Researcher: The target is a bacterial SRPBCC domain-containing protein, possibly a single domain of it: MITTPTAAVTSGAFRVEIRTSIEIDAAPAIVWGVLTDTAAYPEWNGFIVEWTGELARGERQNVLLQPPGGKPQRFRPRIVTLDAGRELVWLGRLGIPGVLDGRHRFVIEPLAGARARLRHEETLTGALVPALRRLLTETTPTGFERMNRELAARAEAAAA

The starting design is a 63-residue minibinder: MSPAERALIKYILEAVYILFKLMYEIRRRRRAADDDDDDDDDDFDAEDDIKIMEYFMDYVLGQ

Folding the sequences together gives this model.
Amino acid sequence: MITTPTAAVTSGAFRVEIRTSIEIDAAPAIVWGVLTDTAAYPEWNGFIVEWTGELARGERQNVLLQPPGGKPQRFRPRIVTLDAGRELVWLGRLGIPGVLDGRHRFVIEPLAGARARLRHEETLTGALVPALRRLLTETTPTGFERMNRELAARAEAAAA
Amino acid sequence: MSPAERALIKYILEAVYILFKLMYEIRRRRRAADDDDDDDDDDFDAEDDIKIMEYFMDYVLGQ
């Protein structure tokens, strides 16, 4: 029933941008509630399978990611934007700055009729980008799209 | 991808992997000898970064 959204990917020498979106038949507040109820993530999210830590600007999170075709991976991004009902952004880092850095963004845009659009985006930069280009442009976006569909389904069920 | 490009990518990924293993060992020794408040998160991050590098290497070099 849910149409599959398409990812837009742009790529530079040391930069990859992943932009996905999905329209959700639920009001922005319901979508935000699902997005930020991080304790519930193991119940529904096949991409971010666990998310713990104090959800507050400046705070480091503990995220367990299930990459497509890989083993679960843990990292600890820091929240840099937490605009209730509208936007959540974190910064992730592999090792030291400049190796591989990710700015991960969730934006909720209201649509007519108590609906919303979720934008789910990431900018990846760093020295490893050229070596990882195929992974980041071809495989990683499929994990974003999986989460988008699962979030939409959960939010729509809550709105019904 | 040319064989030369693949070899260079392999070298870079392995060099970063070795760097992360050294960072893990240095932090482990500091925790054993030092009681400041940097805590288990730093040590755990290094181990997690090693696992992430293993995924990258498996994807890039195993494909």

Where does it sit?

Modeller: It covers a hydrophobic patch formed by the target's L94, L100, L128, L132 and L135, bordered by polar residues including Q73, R74 and R76. The binder's second helix supplies most contacts, while its first lies against target A131, L128, L94 and G95. All structures and binding effects here are computed, not measured. Each mutant is compared with the reference, the best binder so far.

Researcher: What happens with L13->M, D45->Q and D49->E?

Modeller: The mutant underperforms in silico. M13 and E49 keep their predecessors' contacts, but neutral Q45 gives up the salt bridge to target R76, a plausible cause. Binder Y55 also loses its hydrogen bond to the backbone of target P68.

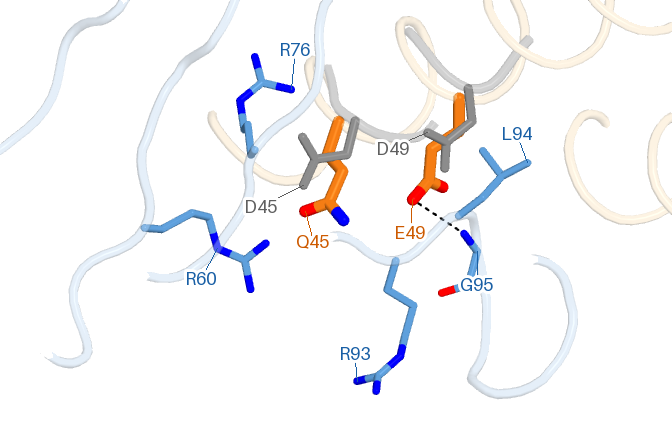
D49->E and D45->Q near target R60, R76, L94 and G95, with old side chains gray, new ones orange and target residues blue. These views use one predicted model apiece and draw its polar contacts as dashes; the description keeps to bonds found in a majority of the models.

Researcher: And F44->Q with D48->Y?

Modeller: This pair is predicted to improve binding and becomes the reference. Where D48 only rested against target R74, Y48 lies against R74 and R76 and hydrogen-bonds to N62. Aromatic rings pack well on arginines, and position 44 hardly reaches the target either way, so the tyrosine is the likelier contributor.

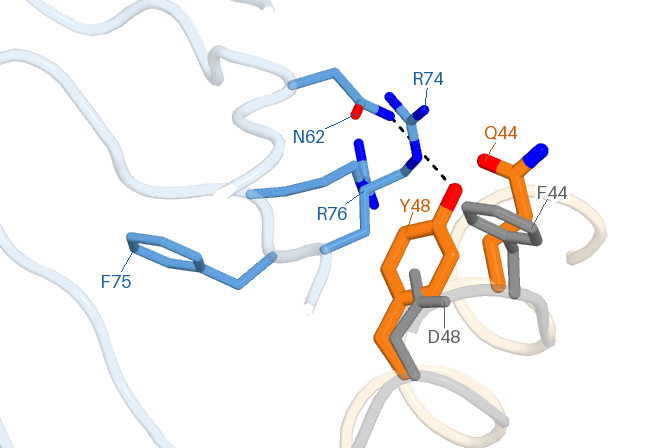
D48->Y and F44->Q with target N62, R74, F75 and R76.

Researcher: What about V16->I, Y24->R and Q63->N?

Modeller: They score about level with the reference, which stays. The larger I16 settles against target V99 and L128, but binder M53 loses L128. Positions 24 and 63 have no steady target partner.

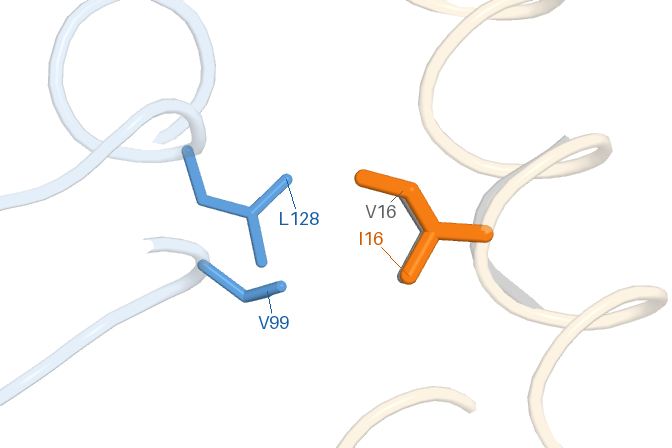
V16->I with target V99 and L128.

Researcher: How do I18->A, I52->T and F56->Q fare?

Modeller: They score far below the reference. F56 lay among target L94, L100, L132 and L135, whereas polar Q56 keeps only L132. T52 loses target Q73, and position 18 is off the interface. Removing the ring from the leucine patch probably costs most.

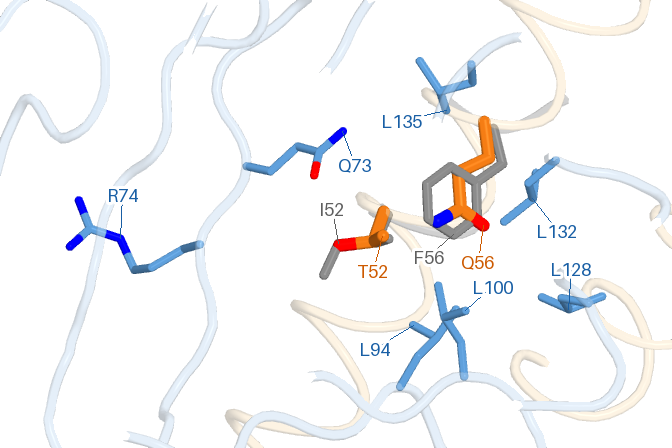
F56->Q and I52->T with target Q73, L94, L100, L132 and L135.

Researcher: Suppose F56->Q comes with D41->E and Y48->F?

Modeller: That is computed to be highly unfavorable, with no reliable placement of the binder. Besides the ring at 56, it removes the hydroxyl that can bond to target N62 and alters a neighbor of target R76. Their effects cannot be separated.

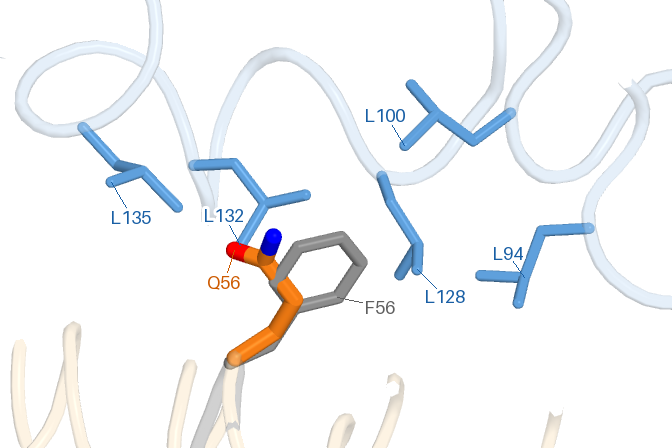
F56->Q laid onto the earlier design's pose, with target L94, L100, L128, L132 and L135.

Researcher: What do Y48->L, K51->N and F56->K do?

Modeller: They are predicted to impair binding severely. K56 reaches the same target leucines as phenylalanine, but presumably pays for placing a charge among them. L48 also drops the hydrogen bond to target N62, and N51 loses a faint touch on Q73.

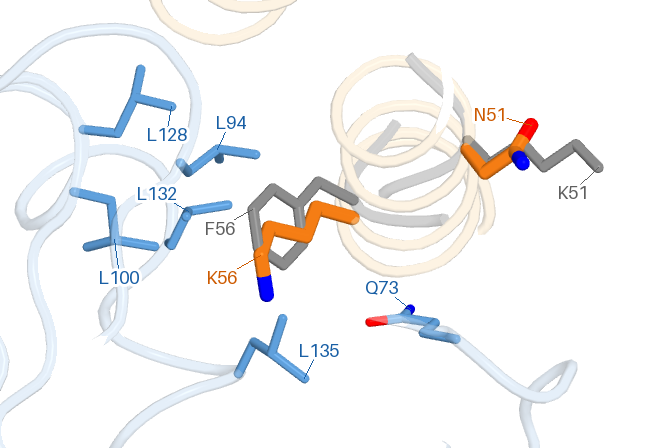
F56->K and K51->N with target Q73, L94, L100, L132 and L135.

Researcher: And F56->E with Q63->N?

Modeller: The mutant underperforms badly in silico, and its pose is uncertain. Q63->N was part of an earlier neutral mutant, which points to the glutamate, a poor match for a leucine surface.

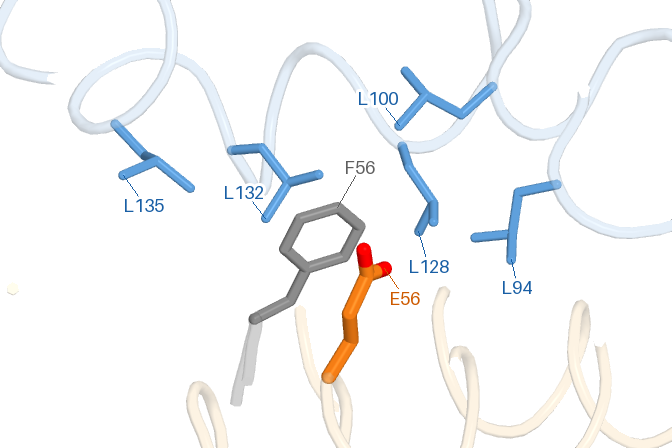
F56->E with target L94, L100, L128, L132 and L135.

Researcher: How about F56->Q with V60->E?

Modeller: It scores below the reference. Q56 lets go of target L94 and L100. Where valine only grazed the target, E60 forms a salt bridge with R134 and a hydrogen bond to the backbone of L135, which may explain why the loss is smaller than in the other Q56 mutants.

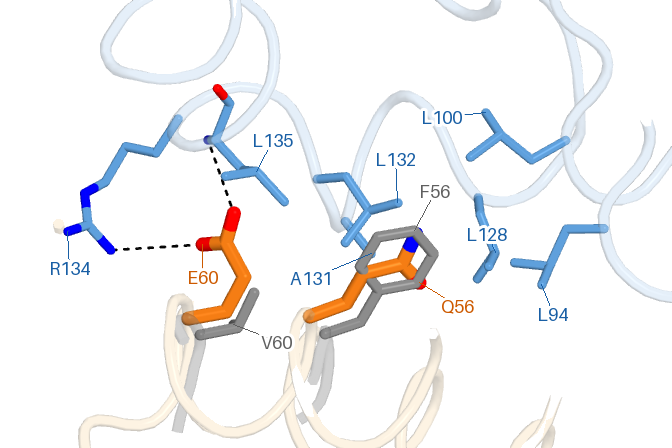
F56->Q and V60->E with target L94, L100, L132, R134 and L135.

Researcher: What comes of L13->F, M53->I and Q63->W?

Modeller: The combination is computed to be unfavorable. F13 spreads from target A131 onto L128 and L132, I53 shifts from L128 to L94, and W63 finds no partner. Binder I52, Y55 and Y59 each lose contact, so the new shapes may disturb the seating of the second helix.

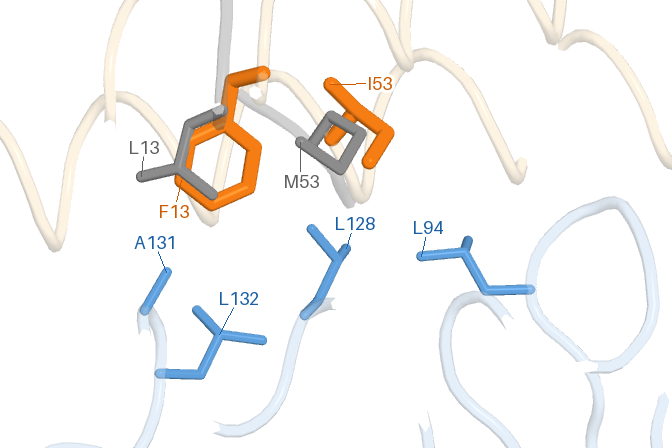
L13->F and M53->I with target L94, L128, A131 and L132.

Researcher: And L13->Q, D41->L and F56->Y?

Modeller: Predicted binding is greatly impaired. Y56 keeps the target leucines but brings a hydroxyl among them. Q13 draws back from target A131, L41 loses the backbone hydrogen bond to R76, and binder Y59 leaves T139. Any of these could contribute.

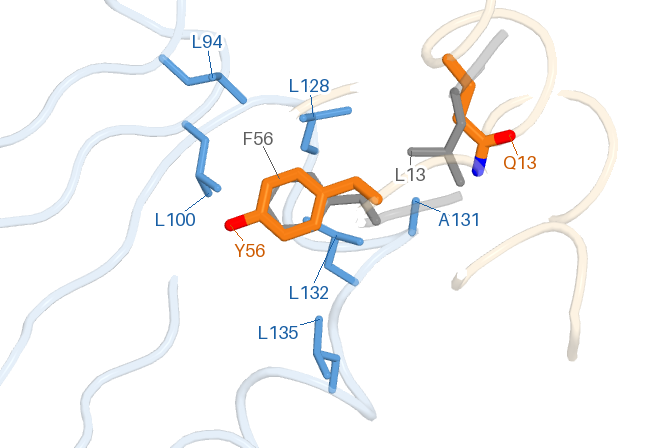
F56->Y and L13->Q with target L94, L100, A131, L132 and L135.

Researcher: What about D42->Q, K51->Q and M53->K?

Modeller: This mutant scores far below the reference and has no dependable pose. Positions 42 and 51 had little or no target contact, while M53 lay on target L128, so a charge beside that leucine is the main suspect.

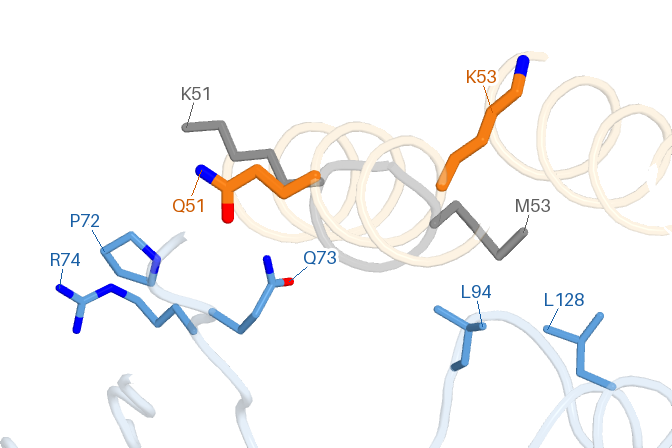
K51->Q and M53->K with target Q73, R74, L94 and L128.

Researcher: How do Y55->W, Y59->F and V60->Y compare?

Modeller: They underperform in silico. Y60 gains packing and backbone hydrogen bonds along target A131, L132, R134 and L135. However, W55 loses G70, F59 lacks the hydroxyl that bonded to T139, and binder F56 slips off L94. The gains apparently fail to cover those losses.

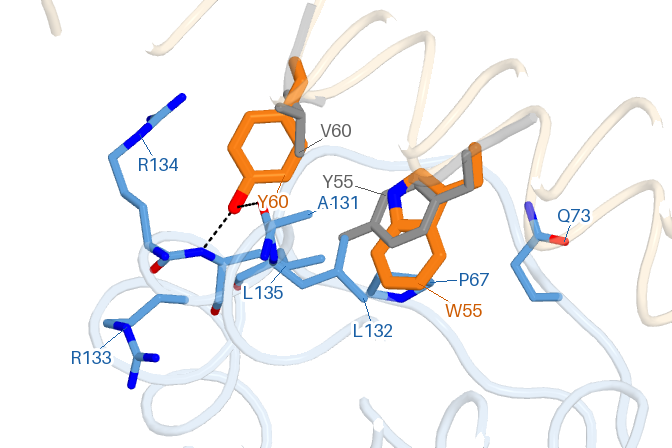
Y55->W and V60->Y with target P67, Q73, A131, R134 and L135.

Researcher: What happens with I12->L, Y24->R and I52->T?

Modeller: The mutant outperforms the reference in silico and replaces it. L12 rests on target L128, which isoleucine only brushed, and binder F56 now reaches L128 too. T52 keeps L94 and adds a side-chain hydrogen bond to Q73, while R24 stays off the interface. That bond was absent when T52 accompanied Q56, so any benefit seems to depend on its surroundings.

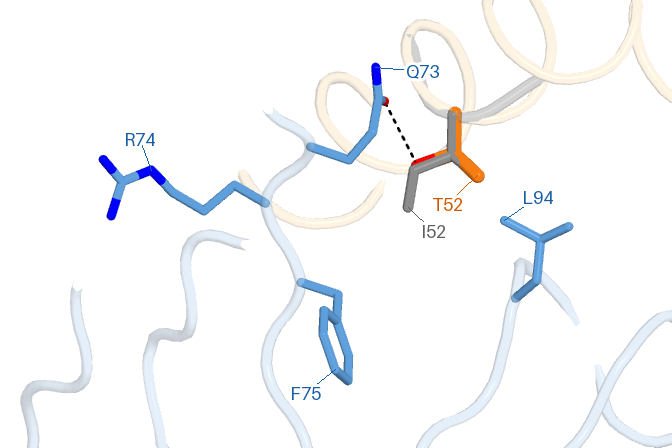
I52->T with target Q73, R74, F75 and L94.

Researcher: And I9->A, A32->L and Q63->N?

Modeller: Predicted binding is essentially unchanged, so they are not kept. Even alanine at 9 touches target A131, and the other positions have no steady partner.

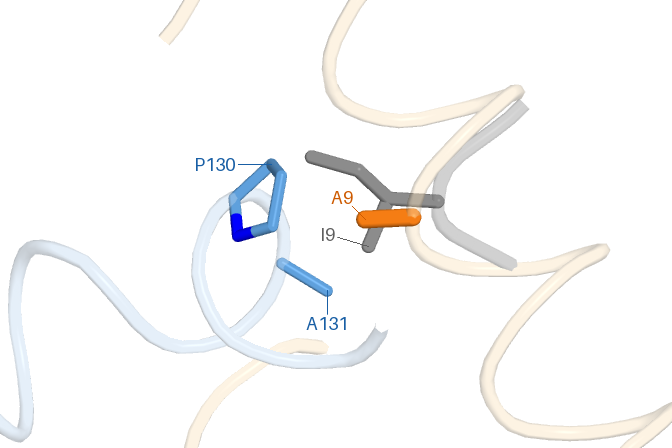
I9->A with target P130 and A131.

Researcher: What do L13->M, M23->K and Y48->H do?

Modeller: They are computed to be unfavorable. M13 keeps target A131, and K23 trades packing on I96 for a hydrogen bond to the backbone of G95. H48 still lies on R74 and R76 but misses N62, suggesting that tyrosine's reach matters, though it is not the only change.

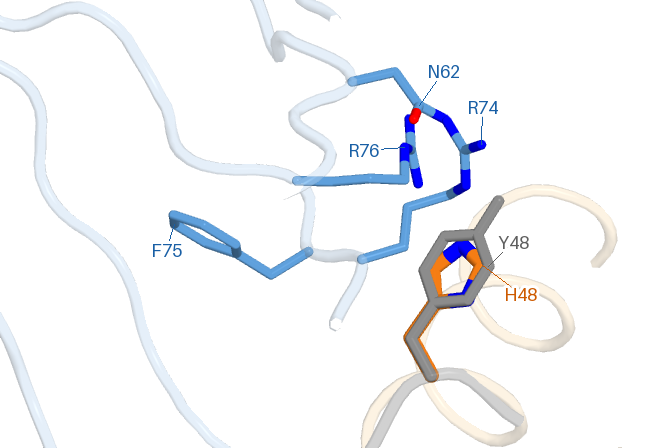
Y48->H with target N62, R74, F75 and R76.

Researcher: Suppose L13->M comes with V16->I?

Modeller: The pair scores about the same, and the reference stands. Both new side chains reach target L128 while binder L12 loses it, so packing seems merely redistributed.

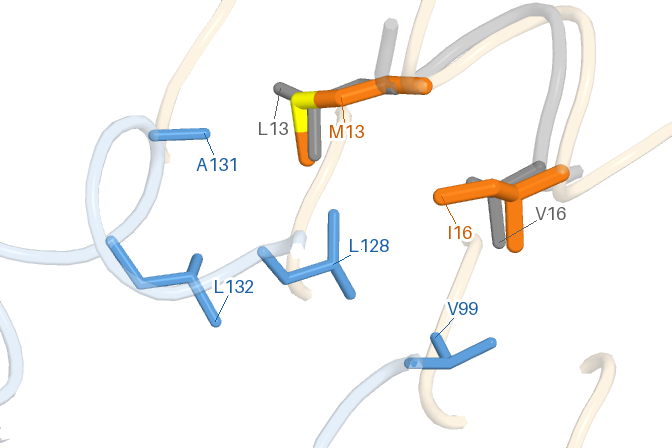
L13->M and V16->I with target V99, L128, A131 and L132.

Researcher: And V16->I with I18->A and L22->R?

Modeller: They are computed to be roughly neutral and are left behind. I16 again fills in against target V99 and L128 without evident benefit. Positions 18 and 22 make no steady contact.

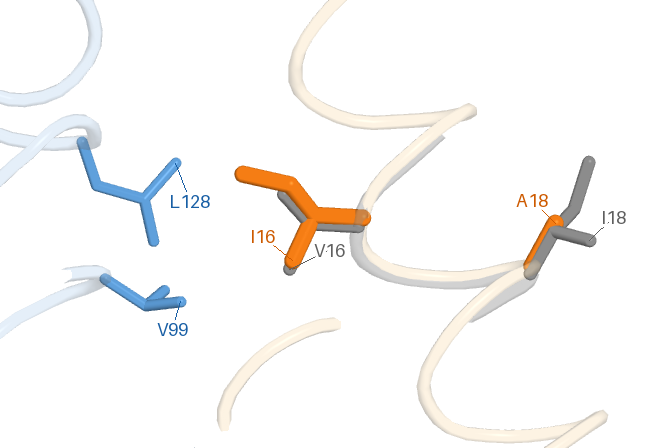
V16->I and I18->A with target V99 and L128.

Researcher: How do I9->Y, F20->Y and Y55->L fare?

Modeller: They are predicted to impair binding heavily, leaving no trustworthy pose. Y55 spanned target P67, G70, Q73 and L135, which leucine may be too short to do. Added bulk by target A131 or a hydroxyl by L94 could also be responsible.

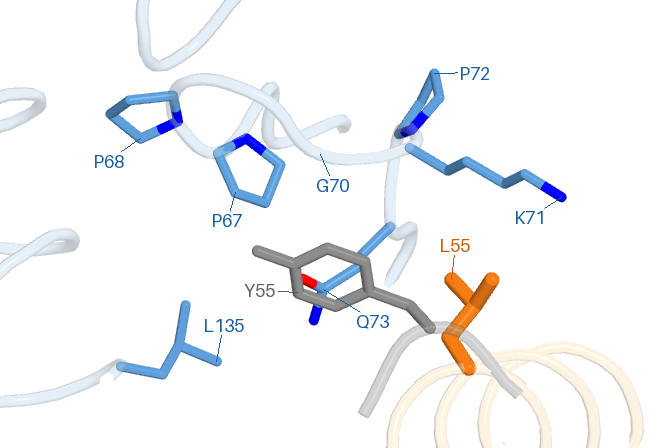
Y55->L with target P67, P68, G70, Q73 and L135.

Researcher: What about I9->M, V16->M and D45->E?

Modeller: The mutant scores far below the reference. M9 adds target P130, while M16 touches V99 but not L128. The longer E45 keeps the salt bridge to target R60 but loses the one to R76, and binder D41 loses its backbone hydrogen bond there. Disruption around R76 may contribute, though the contacts do not fully explain so large a drop.

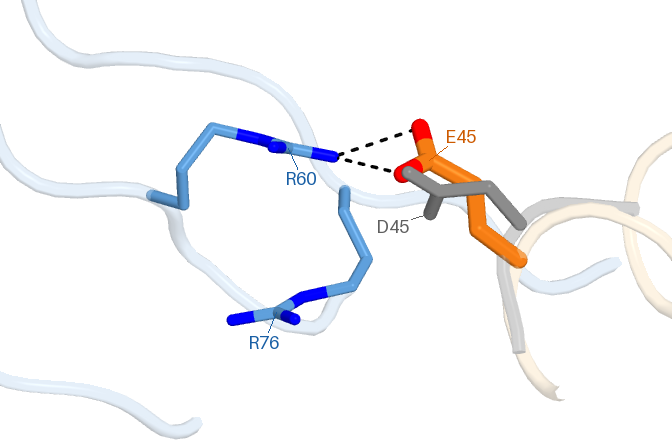
D45->E with target R60 and R76.

Researcher: Which design comes out best overall?

Modeller: The one carrying I12->L, Y24->R, F44->Q, D48->Y and I52->T, which scores far above the start and has a confidently predicted interface: MSPAERALIKYLLEAVYILFKLMREIRRRRRAADDDDDDDDDDQDAEYDIKTMEYFMDYVLGQ

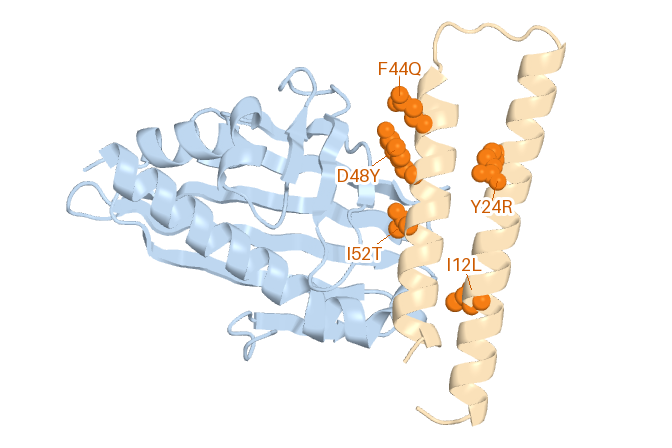
The final complex, target pale blue and binder pale orange, with side chains that differ from the start as orange spheres.

Researcher: So what does this target want from a binder?

Modeller: The predictions favor a hydrophobic center, with binder F56 in the target's leucine patch, M53 and L12 on L128, and F20 on L94 and G95. Around it they favor well-placed polar groups: binder D41 and D45 at target R76, Y48 across R74 and R76 reaching N62, T52 at Q73, Y55 along the P67 loop and Y59 at T139. The first helix tolerates modest hydrophobic swaps at 9, 13 and 16, although the mutant with methionines at 9 and 16 does poorly.

The predictions argue against polar or charged side chains at 56, lysine at 53, replacing the interface tyrosines and giving up the salt bridge from D45 to target R76. Because mutations always come in groups, these assignments are inferences, strongest for F56, where every replacement belongs to a mutant that scores lower.